The target is an OsmC-like protein from Pseudomonadota: MTQIIITGNGKGRYQQEVKIGQHQLLADEPESLGGDDAGPSPMEFVLTGLGACTAITLRMYAEKKGLDIARITVSLEHRRSPEGKHQVERVVAVEGNLTDEQRTRLLEIANRCPTHLALQQPLEVKTRLEPAV

The starting design is a minibinder of 87 residues: GLEEIIRAIEEIRRLRRELERLIRELEEELRRGGLSEEEEEERRRNPYFFILNPVESLVGDIAFLEREIPKKERRLARKIRRYLRSQ

Predicted starting complex, target first:
Amino acid sequence: MTQIIITGNGKGRYQQEVKIGQHQLLADEPESLGGDDAGPSPMEFVLTGLGACTAITLRMYAEKKGLDIARITVSLEHRRSPEGKHQVERVVAVEGNLTDEQRTRLLEIANRCPTHLALQQPLEVKTRLEPAV
Amino acid sequence: GLEEIIRAIEEIRRLRRELERLIRELEEELRRGGLSEEEEEERRRNPYFFILNPVESLVGDIAFLEREIPKKERRLARKIRRYLRSQ
Repeated sequence: MTQIIITGNGKGRYQQEVKIGQHQLLADEPESLGGDDAGPSPMEFVLTGLGACTAITLRMYAEKKGLDIARITVSLEHRRSPEGKHQVERVVAVEGNLTDEQRTRLLEIANRCPTHLALQQPLEVKTRLEPAV
Repeated sequence: GLEEIIRAIEEIRRLRRELERLIRELEEELRRGGLSEEEEEERRRNPYFFILNPVESLVGDIAFLEREIPKKERRLARKIRRYLRSQ
């Protein structure tokens, strides 16, 4: 995995330039949280990773098994439960000529995508502060 | 009714034939050799190994059918009992 570098760009209160190798993106917060809504929020980036991983995993499986799938669409919504827990609803739409058991198998494969598995276990995060200049 | 039961039987038979085919394919892959040290290292590095590796992919599909067939068999048994009770 390429290093991810996030740096404030000074164009708004919270706007962040995101550099991942040769890829450039923008992150922000909504106006309700004092941002400019100039890019996805941090949580939306997390869900984007889950959604992309799901779609890629299903495409890889379909190609490996020769399934006739024209399009895979993954939609995600985040919400809080009454108890305050974070919940993600992930809906997978598959356009193709598939049997019921093939559709059920695709659901199982989606639940095994790497990002899904990583998010279901605590991440080990180590943090250090670089010395003052 | 009876037609629904017959269709369920045919579906179970189709899935059992598919399971048998996958088991034969797995046997062929295993006869070519198990996981080498290089493949074991790839398992640790490649998050898609469970799809891309022939043995792992077959094991996954076999396990899936081994779970699905009994579910359909239990549903069939309930349909038969209900049909016989209505006679």

The site has a largely nonpolar patch, formed by target Ile56, Thr57, Met60, Tyr61 and Pro114, and a charged region that includes target Lys64, Lys65, Glu101, Arg105 and Glu108. A binder loop carrying Pro47, Tyr48, Phe50 and Ile51 lies over the patch, helix 3 meets the charged region, and helix 1 reaches target Glu101. Below, target residues are always marked as such, and all other residues and all edits belong to the binder.

Every structure and every effect on binding here is computed, so each is at best a reasonable guess and none is a measurement. Each mutant is built on the running best, initially the starting design, and compared with it.

Problem: What does p.Asp61Phe/p.Phe64Tyr/p.Arg67Gln, all in helix 3, do to predicted affinity?

Solution: It falls sharply, and the mutant cannot be placed reliably on the target. Asp61 normally hydrogen-bonds to target Tyr61 and forms salt bridges with target Lys65 and Arg105, which phenylalanine cannot do. Glutamine also removes the charge that pairs Arg67 with target Glu108, while tyrosine adds a hydroxyl to a packed ring. Any of these may contribute.

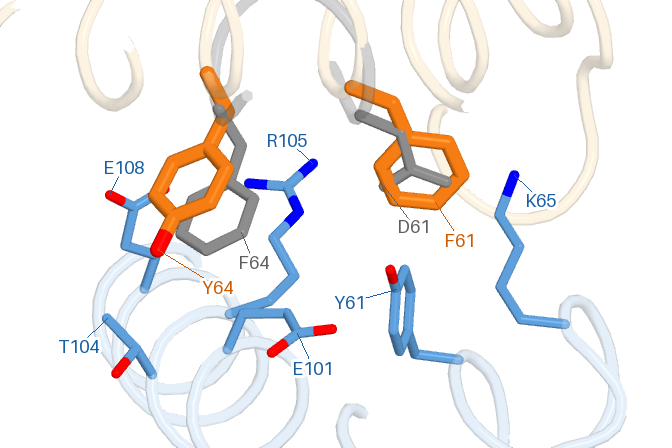
Superposed view of p.Asp61Phe/p.Phe64Tyr near target Tyr61, Lys65 and Arg105, with old side chains gray, new ones orange and target residues blue. Dashes in these pictures mark polar contacts in a single prediction; the discussion ignores those that don't recur across predictions.

Problem: How does p.Glu11Ile/p.Ile23Arg, in helix 1, fare?

Solution: Predicted affinity falls steeply, leaving no dependable binding arrangement. In the running best, Glu11 sits near the like charge of target Glu101, and Ile23 has no lasting contact with the target. These contacts do not explain the loss.

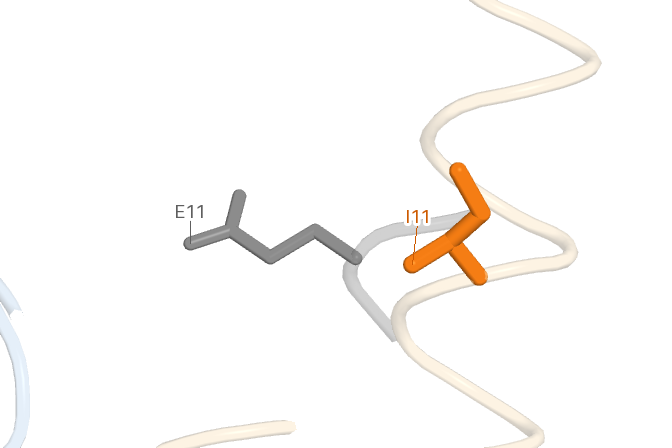
Superposed view of p.Glu11Ile, with no target residue near enough to draw.

Problem: What follows from p.Leu52Val/p.Leu58Ile/p.Asp61Asn, spanning the loop and helix 3?

Solution: Predicted affinity falls a long way, and the binder's placement becomes uncertain. Before the edits, the Leu52 backbone hydrogen-bonds to target Lys64, and Leu58 only grazes target Lys65. Asparagine keeps the shape of Asp61 but lacks the charge for its salt bridges. That is a plausible cause, although the two new beta-branched side chains could also disturb the backbone.

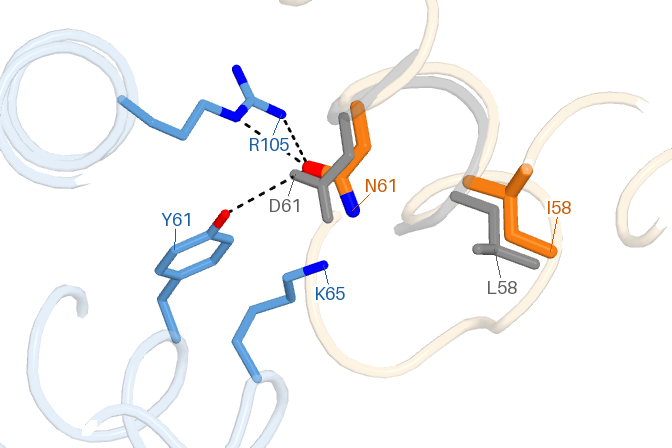
The edits p.Leu58Ile/p.Asp61Asn beside target Tyr61, Lys65 and Arg105.

Problem: What happens with p.Phe50Ser/p.Phe64Glu, in the loop and helix 3?

Solution: There is a large fall in predicted affinity, and no trustworthy complex emerges. Phe50 normally rests against target Arg112, and Phe64 against target Glu101, Thr104, Arg105 and Glu108. Long charged side chains offer carbon stems for a ring to lie on, and the polar replacements probably give up that packing.

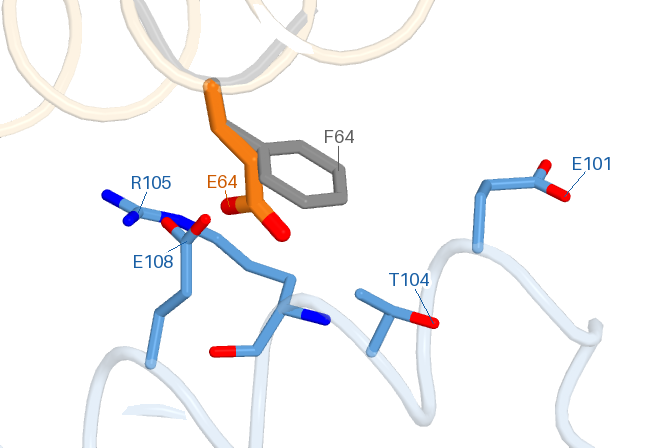
Superposed view of p.Phe64Glu among target Glu101, Thr104, Arg105 and Glu108.

Problem: Which way does p.Leu15His/p.Leu52Tyr, in helix 1 and the loop, move predicted affinity?

Solution: It falls. His15 keeps leucine's contact with target Glu101 and adds a hydrogen bond, while Tyr52 trades the backbone bond to target Lys64 for packing against target Met60. Elsewhere, Ile51 leaves target Thr57, and Asp61 loses its hold on target Tyr61. These losses may outweigh the gains.

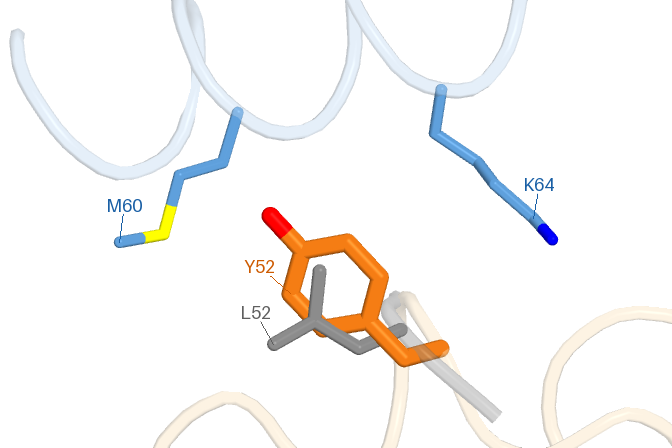
The edit p.Leu52Tyr beside target Met60 and Lys64.

Problem: How does p.Asp61Glu/p.Glu68Lys, in helix 3, compare with the running best?

Solution: Predicted affinity falls. Glu61 still bonds to target Tyr61 and Arg105, but merely leans on target Lys65 where aspartate forms a salt bridge. Position 68 goes from brushing target Thr104 to lying against target Glu101. The longer acid may fit less well, though its effect is not isolated.

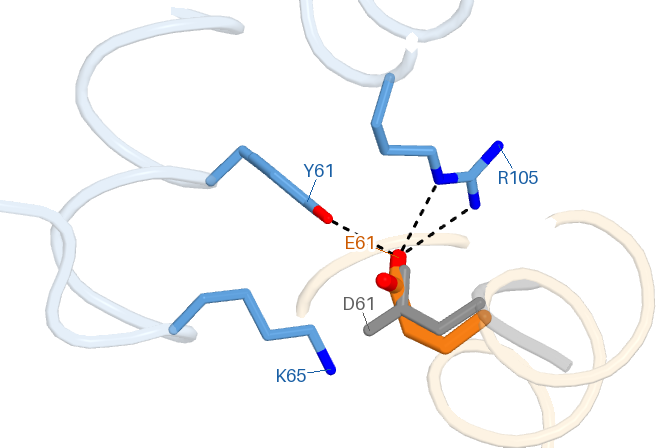
The edit p.Asp61Glu with target Tyr61, Lys65 and Arg105.

Problem: What is the effect of p.Leu58Met/p.Arg67Phe, also in helix 3?

Solution: The result is a fall in predicted affinity. Neither new side chain engages the target steadily, and Asp61 stops packing against target Tyr61. Removing Arg67 relieves a like-charge approach to target Arg105 but sacrifices the salt bridge to target Glu108, which may be worth more.

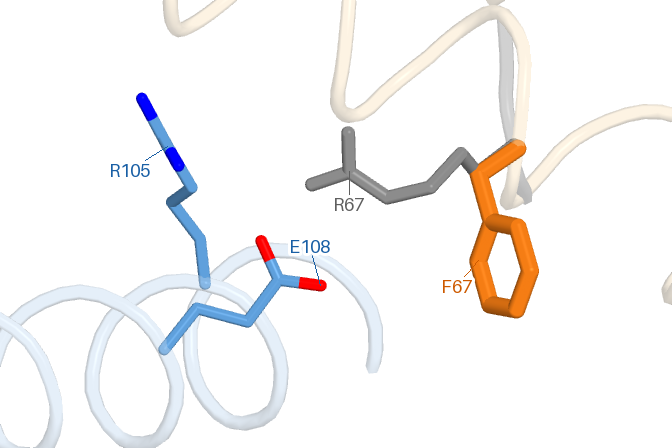
The edit p.Arg67Phe near target Arg105 and Glu108.

Problem: What comes of p.Ile23Arg/p.Gly34Arg/p.Ser57Tyr, in helix 1, a loop and helix 3?

Solution: Predicted affinity rises, and this mutant becomes the running best. Ser57 offers a hydrogen bond to target Lys65, whereas Tyr57 spreads across target Tyr61, Lys64 and Lys65. Glu18 gains a salt bridge to target Lys65, and Leu52 loses its backbone bond to target Lys64. Positions 23 and 34 have no stable target contact before or after, so the broad ring is the likeliest contributor, though it is not tested alone.

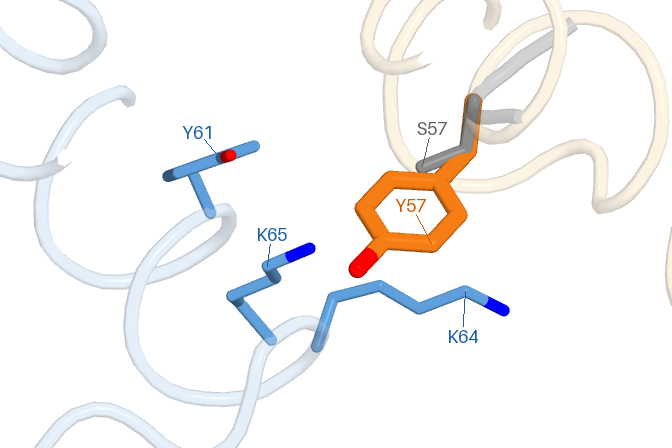
The edit p.Ser57Tyr with target Tyr61, Lys64 and Lys65.

Problem: How does the design respond to p.Leu15Ala/p.Ile51Val, in helix 1 and the interface loop?

Solution: Its predicted affinity falls. Ala15 scarcely reaches target Glu101, and Val51 keeps target Thr57 and Tyr61 but exchanges target Met60 and Lys64 for target Ile109. Phe50 and Leu52 gain packing, yet Arg14 and Glu18 lose their salt bridges. The shorter side chains seem to let the binder settle differently, at the expense of helix 1.

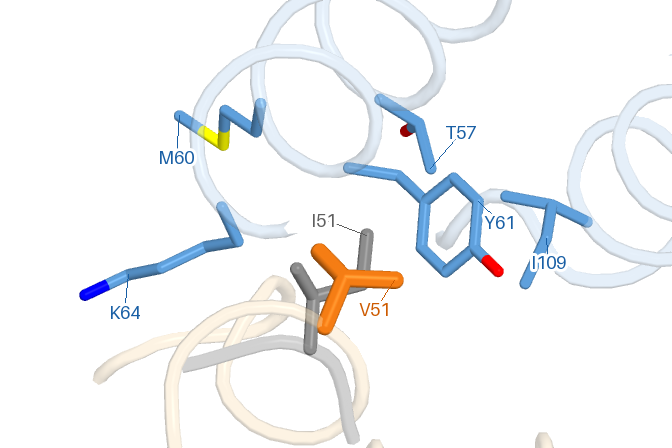
The edit p.Ile51Val among target Thr57, Met60, Tyr61, Lys64 and Ile109.

Problem: Where does p.Glu18Asn/p.Phe50Val/p.Glu68Arg, across helix 1, the loop and helix 3, take predicted affinity?

Solution: It falls steeply. Asn18 loses the salt bridge to target Lys65, and Val50 no longer reaches target Arg112. Ile51 shifts from target Lys64 to target Ile109, and Tyr57 parts from target Tyr61. Arg68 makes a new salt bridge with target Glu101, apparently too little to compensate.

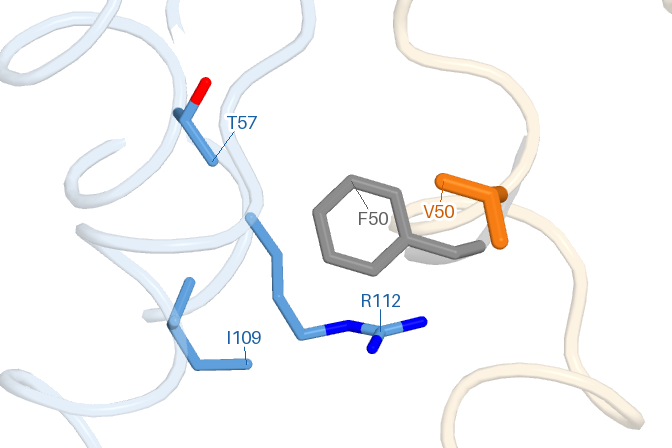
The edit p.Phe50Val near target Thr57, Ile109 and Arg112.

Problem: What does the pairing p.Glu11Ile/p.Ile51Val produce?

Solution: Predicted affinity falls heavily, with no reliable placement of the binder. Ile11 removes an acid near target Glu101, and valine shortens a side chain that contacts target Thr57, Met60, Tyr61 and Lys64. Both mutants with Val51 lose ground, suggesting that isoleucine's extra carbon matters, although each carries another edit.

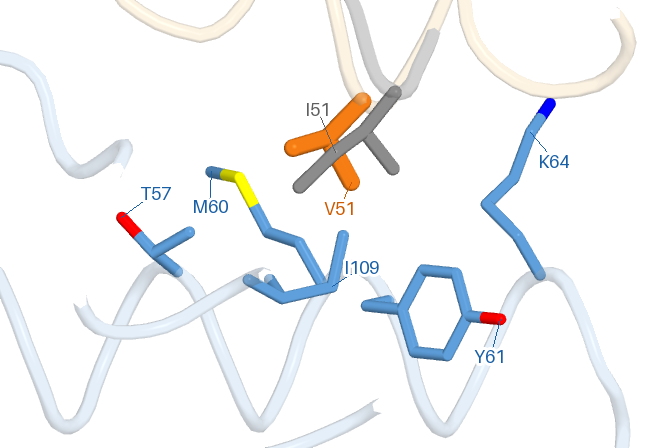
The edit p.Ile51Val with target Thr57, Met60, Tyr61, Lys64 and Ile109.

Problem: And what does p.Ala8Leu/p.Glu11Ile, within helix 1, produce?

Solution: Predicted affinity rises, and both edits join the running best. Position 8 has no persistent target contact either way, while Ile11 just brushes target Glu101. Relief of charge repulsion could help, as could an effect of Leu8 on the binder's own fold. Since Ile11 also appears in two much poorer mutants, any benefit seems to depend on the accompanying edits.

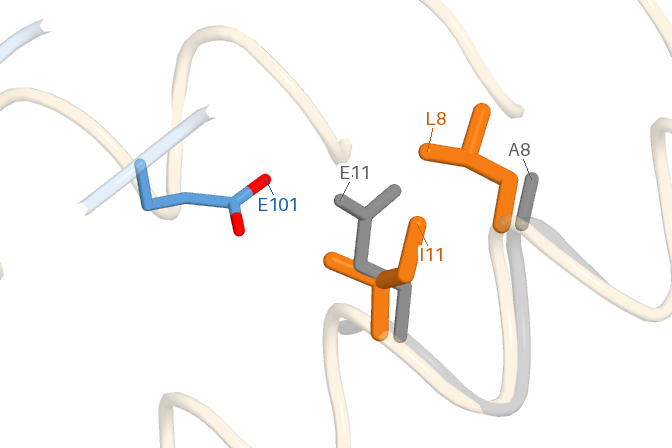
The edits p.Ala8Leu/p.Glu11Ile with target Glu101.

Problem: How does p.Leu15Phe/p.Tyr48Arg, in helix 1 and the loop, turn out?

Solution: Predicted affinity falls sharply. Phe15 still lies against target Glu101, but Arg14 loses its salt bridge there. Arg48 retains tyrosine's contacts with target Ile56, Thr57, Met60 and Pro114, and even hydrogen-bonds to the threonine. Placing a charge on this largely nonpolar patch may be costly, but Phe15 could also account for the fall.

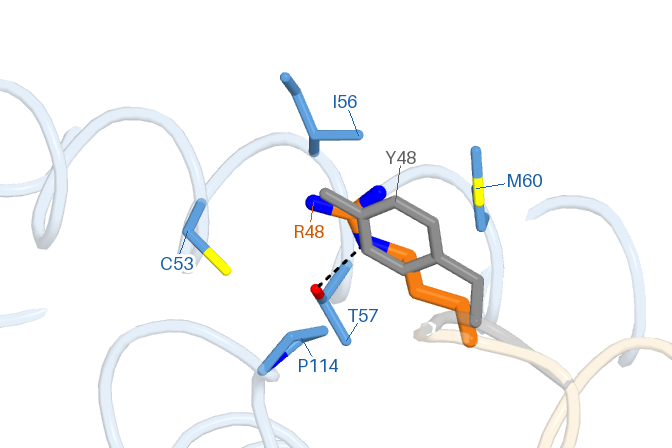
The edit p.Tyr48Arg among target Cys53, Ile56, Thr57, Met60 and Pro114.

Problem: What about p.Leu15Phe/p.Lys72Arg, in helices 1 and 3?

Solution: Again predicted affinity falls far. In the running best, Lys72 rests against target Glu101 and forms a salt bridge with it, whereas Arg72 holds no steady contact despite its matching charge. Phe15 keeps leucine's contact with that glutamate, but its presence in both of these mutants hints that the ring fits poorly.

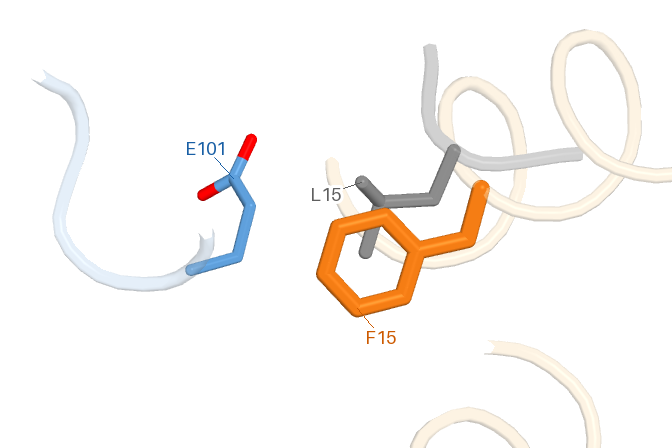
The edit p.Leu15Phe beside target Glu101.

Problem: What results from p.Ile11Ser/p.Tyr57Asp/p.Glu73Thr, in helices 1 and 3?

Solution: Predicted affinity falls by a wide margin. Contacts at positions 11 and 73 are essentially unchanged, but Asp57 replaces the ring's broad packing with a salt bridge to target Lys65. Glu18 loses its own bridge to that lysine, and Asp61 no longer packs against target Tyr61. A charge pair appears to be a poor substitute for the aromatic surface.

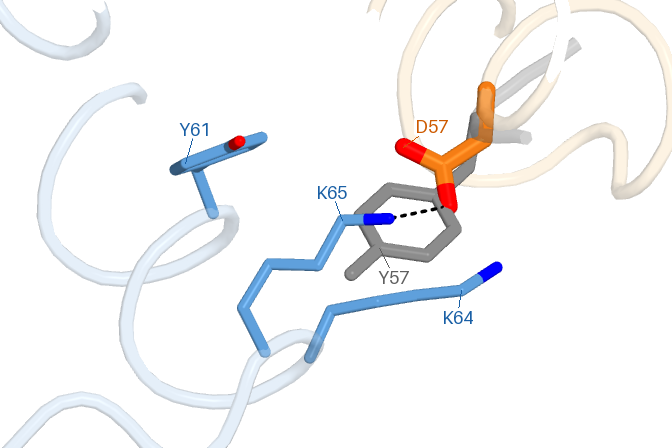
The edit p.Tyr57Asp with target Tyr61, Lys64 and Lys65.

Problem: What does p.Pro47Tyr/p.Phe50Asp do in the loop?

Solution: It brings a large fall in predicted affinity and leaves the binding geometry uncertain. Pro47 normally meets target Pro114 and probably stiffens the loop. Aspartate might seem a natural partner for target Arg112, but like serine and valine at position 50, it lacks the flat face that phenylalanine lays against it. Either edit could be responsible.

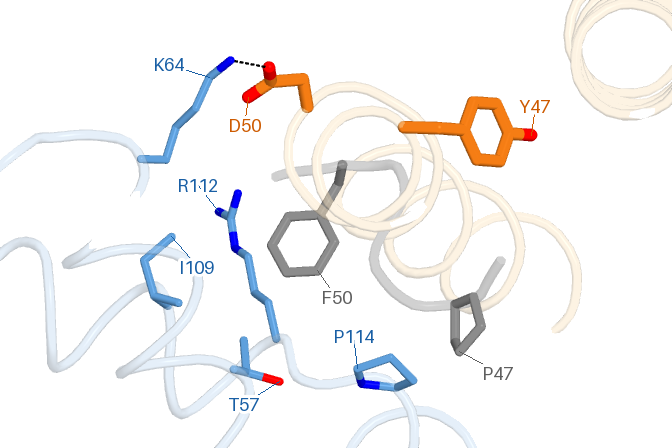
The edits p.Pro47Tyr/p.Phe50Asp near target Thr57, Lys64, Ile109, Arg112 and Pro114.

Problem: How does p.Tyr57Phe/p.Gly60Arg/p.Lys72Ala, along helix 3, perform?

Solution: Predicted affinity falls greatly, and no convincing complex is found. The Gly60 backbone hydrogen-bonds to target Arg105 in the running best, so arginine here may bring both crowding and repulsion. Ala72 cannot form a salt bridge with target Glu101, and Phe57 lacks tyrosine's hydroxyl. Their separate costs are unknown.

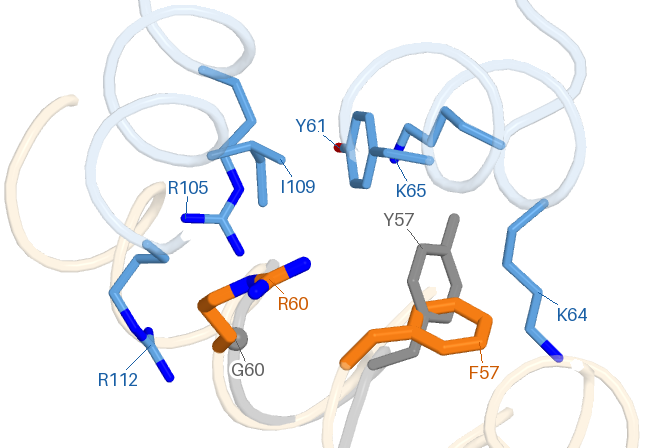
Superposed view of p.Tyr57Phe/p.Gly60Arg near target Tyr61, Lys64, Lys65 and Arg105.

Problem: What happens with p.Glu39Val/p.Glu56Ala, in helices 2 and 3?

Solution: Predicted affinity rises, making this the running best. Neither position touches the target consistently before or after, but Phe50 gains packing against target Thr57 and Ile109. The effect is presumably indirect, perhaps through the seating of the loop.

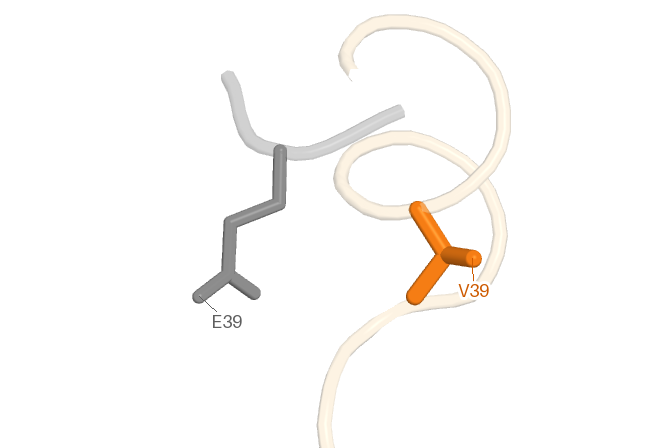
Superposed view of p.Glu39Val, with no target residue near enough to draw.

Problem: Which way does p.Leu15Gln/p.Tyr57Glu, in helices 1 and 3, shift predicted affinity?

Solution: It falls sharply. Gln15 makes only glancing contact with target Glu101. Glu57 lies against target Lys64 and pairs with target Lys65, but gives up target Tyr61. Although Leu52 regains its backbone bond to target Lys64, Ile51 leaves that lysine, and the Arg14 and Glu18 salt bridges disappear. As with Asp57, the new acid may compete with Glu18.

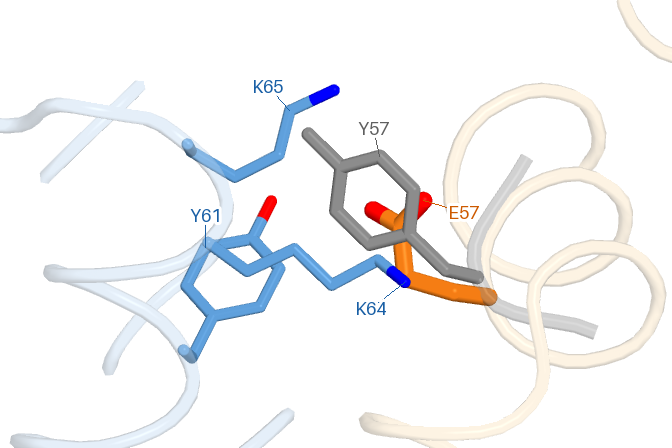
The edit p.Tyr57Glu with target Tyr61, Lys64 and Lys65.

The best design overall carries p.Ala8Leu/p.Glu11Ile/p.Ile23Arg/p.Gly34Arg/p.Glu39Val/p.Glu56Ala/p.Ser57Tyr. Its interface is modelled with confidence, and its predicted affinity is far above that of the starting design.

Its sequence is: GLEEIIRLIEIIRRLRRELERLRRELEEELRRGRLSEEVEEERRRNPYFFILNPVAYLVGDIAFLEREIPKKERRLARKIRRYLRSQ

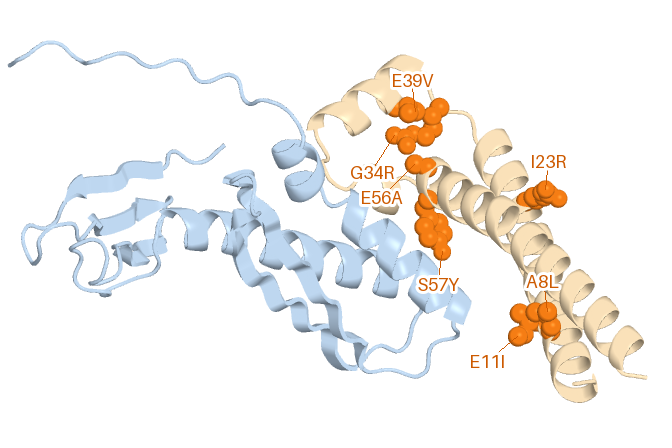
The whole final complex, with the target pale blue, the binder pale orange and side chains that differ from the start as orange spheres.

Against this target, the predictions favor a nonpolar, aromatic loop supported by well-placed charges, although edits made in groups leave each position's role an inference. In the loop, they favor Pro47 against target Pro114, Tyr48 and Ile51 over the patch around target Thr57 and Met60, and Phe50 reaching target Thr57, Ile109 and Arg112.

In helix 3, they favor rings that cover the stems of charged residues: Tyr57 across target Tyr61, Lys64 and Lys65, and Phe64 around target Arg105. Between them belong a small Gly60 and the short acid Asp61, which bridges target Lys65 and Arg105. Further salt bridges join Arg14 and Lys72 to target Glu101, Glu18 to target Lys65, and Arg67 to target Glu108. Beside target Glu101, a medium aliphatic Leu15 is preferred, as is an uncharged Ile11 when accompanied by Leu8.

The predictions disfavor mutants that trade interface rings for small or charged side chains, shorten Ile51, enlarge Gly60, or neutralize or lengthen Asp61. They also give little reward for a new hydrogen bond or salt bridge that comes at the expense of existing packing and charge pairs.